# Reading the interface of a minibinder for a DUF3221 protein

A single tryptophan stands out in the site considered here, on a DUF3221 domain-containing protein from Paenibacillus. It sits in a largely hydrophobic helix, and the site also takes in a lysine-rich strand.

Target sequence: MFQKTSTITKWTLIFVFLLLVTACSNDDKVFKGIVHTVDVENKRILVISQIKEEDLSKDYKEVLESNKYSQAIWVNKVAPSKYKKGDEIEVFFKASDDSFPAQVTAKKIVKSRIEQ

Starting minibinder: SEEMELMEDRPSLGFMASALKLKREMLQETLRIAKEDPDVYVSDEEVEKAKRALAFVQFLEGIVKTLEEMNDKELMKVIKVLEANN

All structures and outcomes here come from computational prediction of the interface, not from measurement. Each mutant is made from and compared with the working design, the best so far, and its changes carry forward only where stated. Residues belong to the binder unless marked as the target's.

## Aspartate 9 to methionine, glutamate 83 to lysine

Q: What comes of replacing two acidic helix residues?

A: Predicted affinity rises, and this mutant becomes the working design. Neither acid has a steady partner, whereas Met9 meets target Ile8, a hydrophobic match, and Lys83 meets target Thr7. The binder also shifts, trading other contacts and letting Glu8 hydrogen-bond to target Ser6, so neither change earns sole credit.

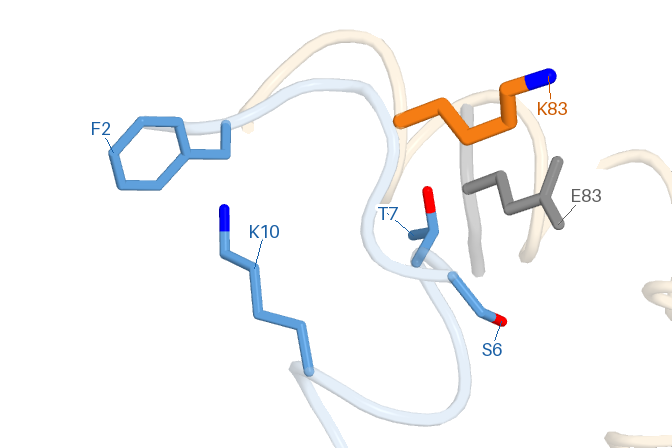
Glutamate 83 to lysine, old side chain gray and new orange, with target Phe2, Ser6, Thr7 and Lys10 in blue. Only one of the repeated predictions is pictured each time, with dashes for its possible hydrogen bonds; the text goes by what most predictions agree on, which may be fewer bonds.

## Glutamate 8 to methionine, valine 42 to isoleucine, lysine 83 to aspartate

Q: How do these scattered changes fare?

A: They are predicted to be tolerated. Met8 still touches target Ile8 but loses the hydrogen bond to target Ser6, while Asp83 gains one to target Thr7, perhaps compensating. Ile42, like valine, rests against target Lys108.

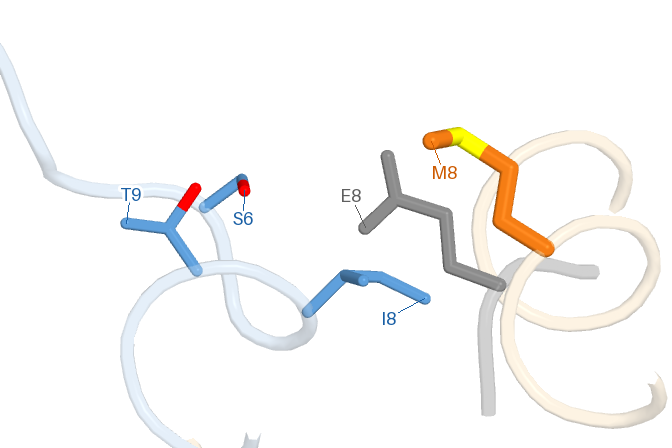
Glutamate 8 to methionine, with target Ser6, Ile8 and Thr9.

## Glutamate 5 to phenylalanine, aspartate 39 to tyrosine

Q: What if aromatic rings replace two acids?

A: Predicted affinity holds steady. Phe5 keeps the contact with target Ile8. Tyr39 retains the loop's backbone hydrogen bond to target Lys111 but gives up the salt bridge to target Arg113, which Asp37 takes over.

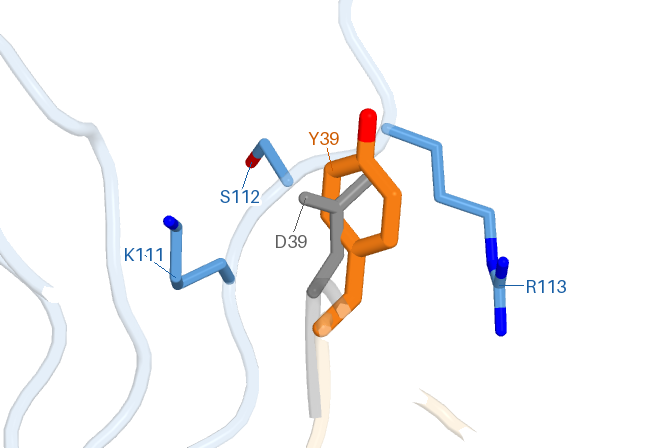
Aspartate 39 to tyrosine, with target Lys111, Ser112 and Arg113.

## Methionine 9 to histidine, methionine 16 to tryptophan, aspartate 39 to tryptophan

Q: Do rings suit these positions?

A: This mutant is a poorer predicted binder. Both tryptophans keep their predecessors' partners, but the more polar His9 lets go of target Ile8. The binder shifts, separating Lys23 from target Thr22 and Leu82 from target Trp11. Added bulk apparently cannot offset these losses.

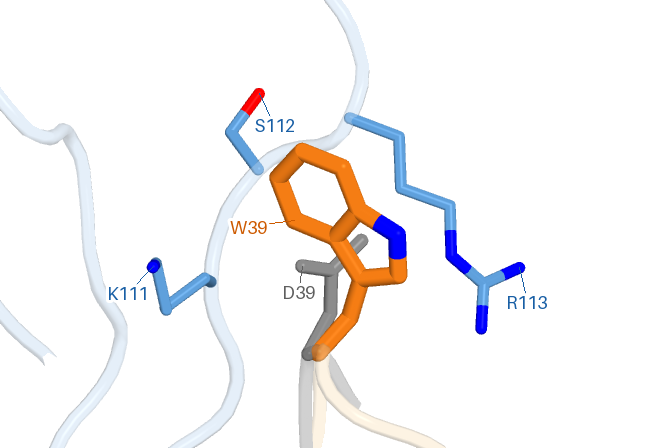
Aspartate 39 to tryptophan, with target Lys111, Ser112 and Arg113.

## Glutamate 8 to histidine, valine 40 to methionine, valine 42 to alanine

Q: What happens when both strand valines change along with Glu8?

A: Predicted affinity falls sharply. The valines previously lay against target Lys108 and Val110, so the strand's fit may suffer, but the mutant cannot be placed reliably and its contacts are unknown.

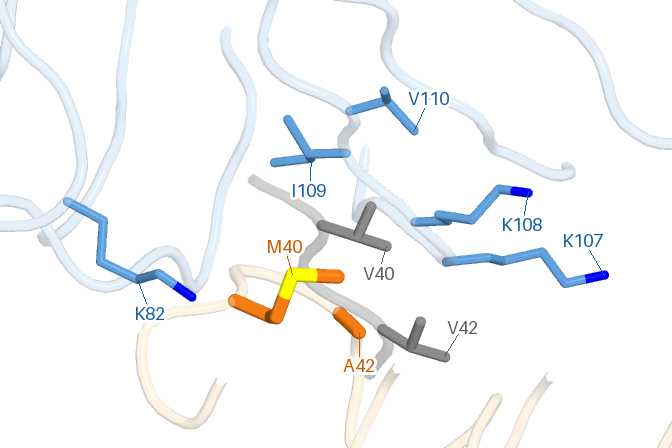
Valine 40 to methionine and valine 42 to alanine, overlaid on the earlier pose, with target Lys108, Val110 and neighbours.

## Tyrosine 41 to glycine, serine 43 to lysine

Q: Do side chains matter where backbones pair?

A: These changes are predicted to be severely damaging, and no dependable arrangement emerges. Tyr41 and Ser43 make backbone hydrogen bonds to target Ile109 and Lys107. Flexible glycine may loosen the strand, and lysine may be repelled by the target's lysines.

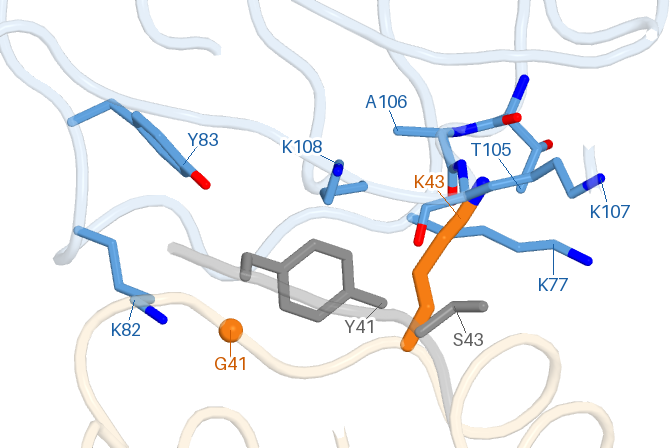
Tyrosine 41 to glycine and serine 43 to lysine, overlaid on the earlier pose, with target Tyr83, Lys107, Lys108 and neighbours.

## Phenylalanine 15 to histidine, aspartate 39 to glutamine, glutamate 46 to glutamine

Q: What do two amides and a more polar ring bring?

A: The mutant is predicted to bind far worse, and its placement is uncertain. Plausible causes are removal of the salt bridges to target Arg113 and Lys107, and of Phe15's hydrophobic contact with target Val16.

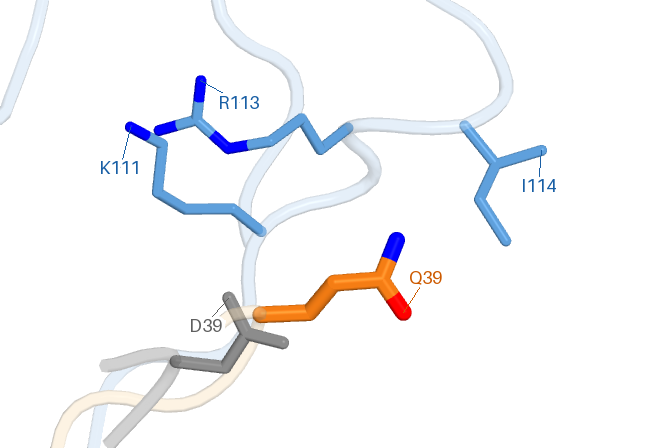
Aspartate 39 to glutamine, with target Lys111, Arg113 and Ile114.

## Serine 43 to leucine, asparagine 86 to tyrosine

Q: How do larger loop residues fare?

A: Predicted affinity falls. Leu43 preserves the backbone bond to target Lys107, but Tyr86 only grazes target Thr7 and Lys10. Losing asparagine's hydrogen bond to that lysine may contribute.

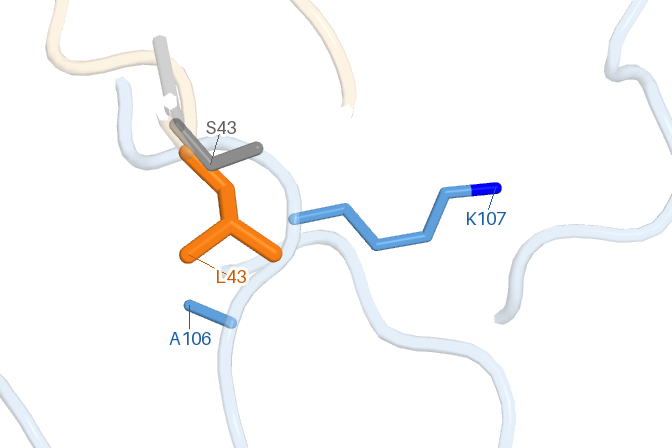
Serine 43 to leucine, with target Ala106 and Lys107.

## Glutamate 46 to glutamine, phenylalanine 56 to serine, lysine 83 to arginine

Q: What follows from altering the second and third helices?

A: The result is a much poorer predicted binder. Neutral Gln46 still touches target Lys107, without the salt bridge. Ser56 and Arg83 lose their predecessors' contacts with target Thr22 and Thr7. Both mutants carrying Gln46 fare badly, suggesting that the charge matters, though neither isolates it.

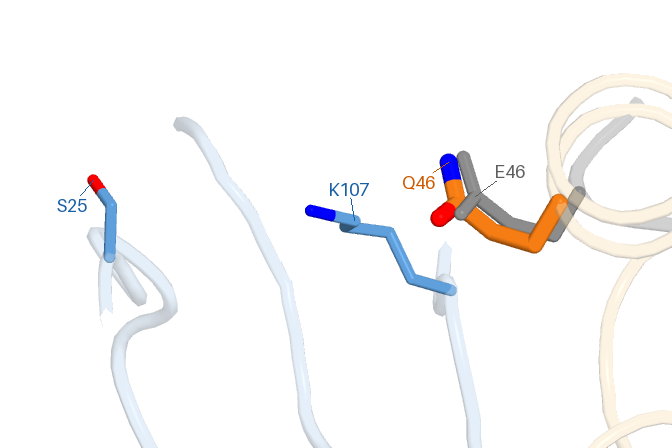
Glutamate 46 to glutamine, with target Ser25 and Lys107.

## Glutamate 5 to aspartate, glutamate 46 to aspartate, lysine 49 to arginine

Q: Are side chains of equal charge interchangeable?

A: Here the swaps are predicted to be damaging. Asp5 still meets target Ile8, Asp46 keeps the salt bridge to target Lys107, and Arg49 remains near that like charge. The contacts leave the decline largely unexplained, although the shorter Asp46 no longer lies along the lysine.

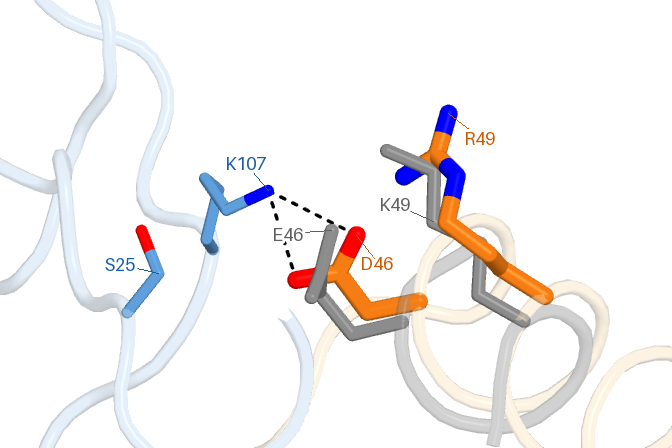
Glutamate 46 to aspartate and lysine 49 to arginine, with target Ser25 and Lys107.

## Methionine 9 to isoleucine, phenylalanine 15 to isoleucine

Q: Does isoleucine suit the first helix?

A: Predicted binding is about the same. Ile9 keeps the hydrophobic contact with target Ile8, while residue 15 moves from target Val16 to target Thr12. Some contacts elsewhere lapse without evident cost.

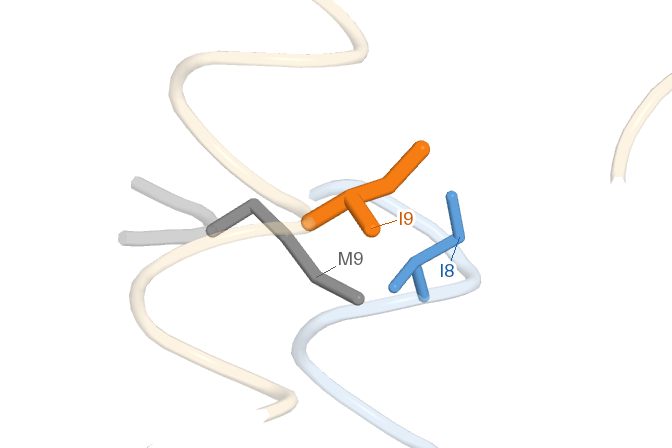
Methionine 9 to isoleucine, with target Ile8.

## Lysine 23 to leucine, alanine 53 to tyrosine, leucine 82 to glutamine

Q: What does one change in each helix do?

A: This mutant is predicted to bind worse. Leu23 reaches target Leu19 but loses lysine's hydrogen bond to the backbone of target Thr22, which Tyr53 merely brushes. Polar Gln82 leaves target Trp11, and Lys83 and Asn86 lose interactions too, suggesting a loosened binder tail.

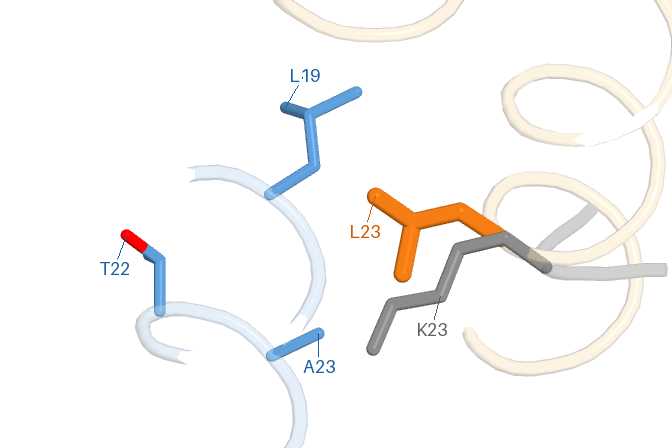
Lysine 23 to leucine, with target Leu19, Thr22 and Ala23.

## Leucine 82 to isoleucine, asparagine 86 to serine

Q: What if only the tail changes?

A: The pair is predicted to be tolerated. Ile82 loses touch with target Trp11, and Ser86 lacks the hydrogen bond to target Lys10. Neither interaction seems essential, so their loss alone probably does not explain the earlier declines.

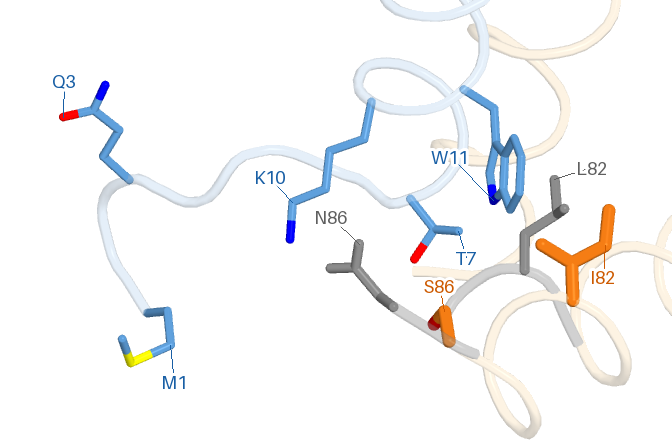
Leucine 82 to isoleucine and asparagine 86 to serine, with target Thr7, Lys10, Trp11 and neighbours.

## Phenylalanine 15 to threonine, asparagine 86 to methionine

Q: And if one position gains polarity while another loses it?

A: Predicted affinity is essentially unchanged. Residue 15 exchanges target Val16 for target Thr12, and residue 86 exchanges target Lys10 for target Thr7. Ala19 now covers the valine, possibly compensating.

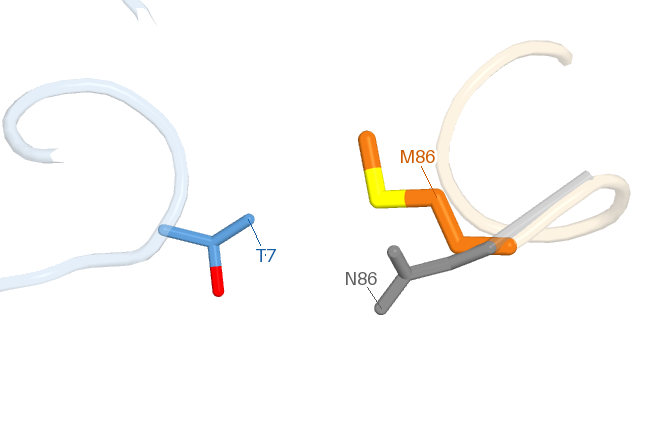
Asparagine 86 to methionine, with target Thr7 and the old binder overlaid on the new pose.

## Leucine 20 to alanine, valine 42 to tyrosine

Q: What if a helix residue shrinks while a strand residue grows?

A: The combination is predicted to be advantageous and enters the working design. Tyr42 adds a hydrogen bond to the existing contact with target Lys108. Ala20 keeps leucine's partner, target Phe15, and also meets target Leu19. Val57, Leu60 and Val64 join this hydrophobic patch, perhaps because alanine leaves room. Either change could drive the gain.

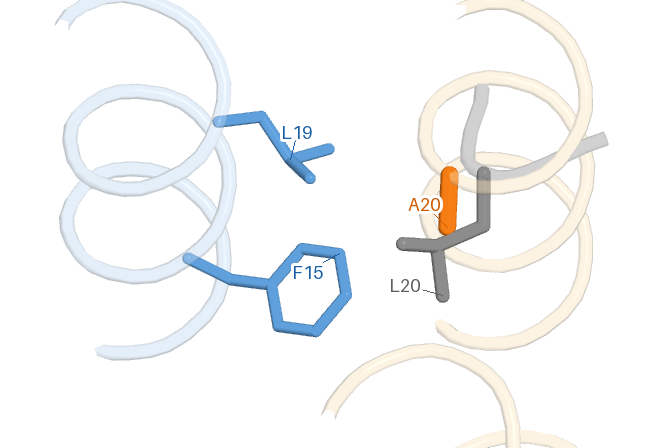
Leucine 20 to alanine, with target Phe15 and Leu19.

## Glutamate 8 to alanine, methionine 9 to tyrosine

Q: How do alanine and tyrosine fare side by side?

A: Predicted affinity falls. Tyr9 maintains contact with target Ile8, but Ala8 scarcely reaches it and cannot make glutamate's hydrogen bonds to target Ser6 and Thr9. Since Met8 is tolerated in an earlier mutant, lost reach may matter alongside lost bonding.

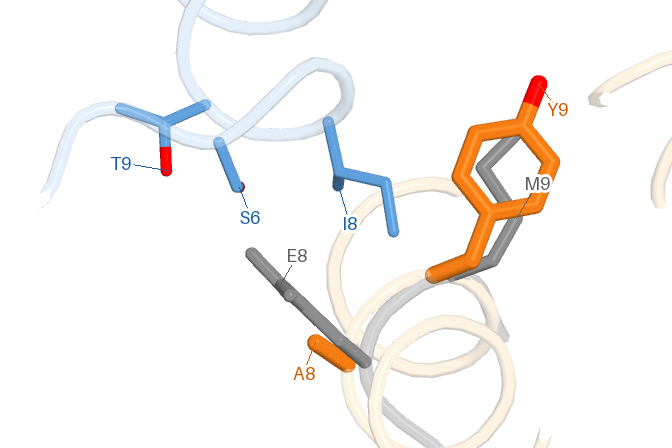
Glutamate 8 to alanine and methionine 9 to tyrosine, with target Ser6, Ile8 and Thr9.

## Lysine 23 to alanine, glutamate 69 to aspartate, lysine 83 to aspartate

Q: What comes of shortening three charged residues?

A: The mutant is a better predicted binder and becomes the working design. Ala23 gives up the hydrogen bond to target Thr22, while Phe56 and Leu60 gain target Leu18, suggesting snugger helix packing. Asp83 adds a hydrogen bond to target Thr7, as it does earlier without net gain. Residue 69 has no steady partner before or after. No single change can be credited.

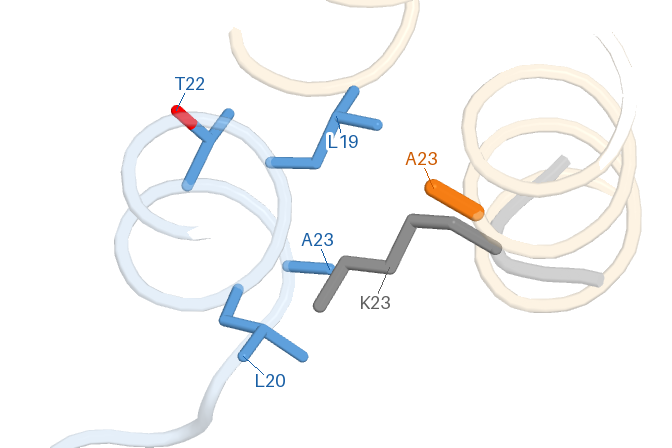
Lysine 23 to alanine, with target Leu19, Leu20, Thr22 and Ala23.

## What this target wants

This last working design is the best overall, predicted to bind far better than the start, with a confidently modelled interface. It carries Met9, Ala20, Ala23, Tyr42, Asp69 and Asp83.

Final sequence: SEEMELMEMRPSLGFMASAAKLAREMLQETLRIAKEDPDVYYSDEEVEKAKRALAFVQFLEGIVKTLEDMNDKELMKVIKVLDANN

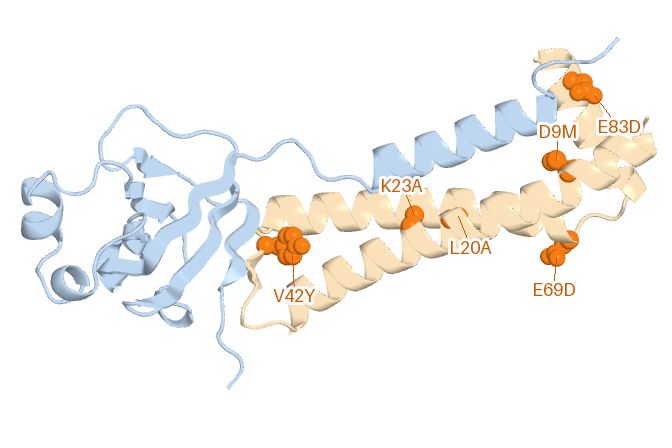
The final complex, target pale blue and binder pale orange, with side chains that differ from the start as orange spheres.

Because the changes come in groups, preferences at single positions are inferences. Along the target's strand, the predictions favor backbone pairing through binder residues 39, 41 and 43, with Val40 and Tyr41 providing packing. They also favor tyrosine at 42 to hydrogen-bond with target Lys108, and glutamate at 46 to complement target Lys107.

Along the target's helix, they favor hydrophobic Met16, Phe56, Val57, Leu60 and Val64 around target Phe15, Leu18 and Leu19, with small residues at 20 and 23. Near that helix's beginning, they favor a long side chain such as glutamate at 8 and methionine or isoleucine at 9, while aspartate at 83 suits target Thr7. Positions 15, 82 and 86 allow some variety, and contact with the conspicuous target Trp11 appears dispensable.

The predictions weigh most heavily against mutants that put glycine or alanine in the binder's strand, place lysine at 43, neutralize Glu46 or strip the ring from Phe56.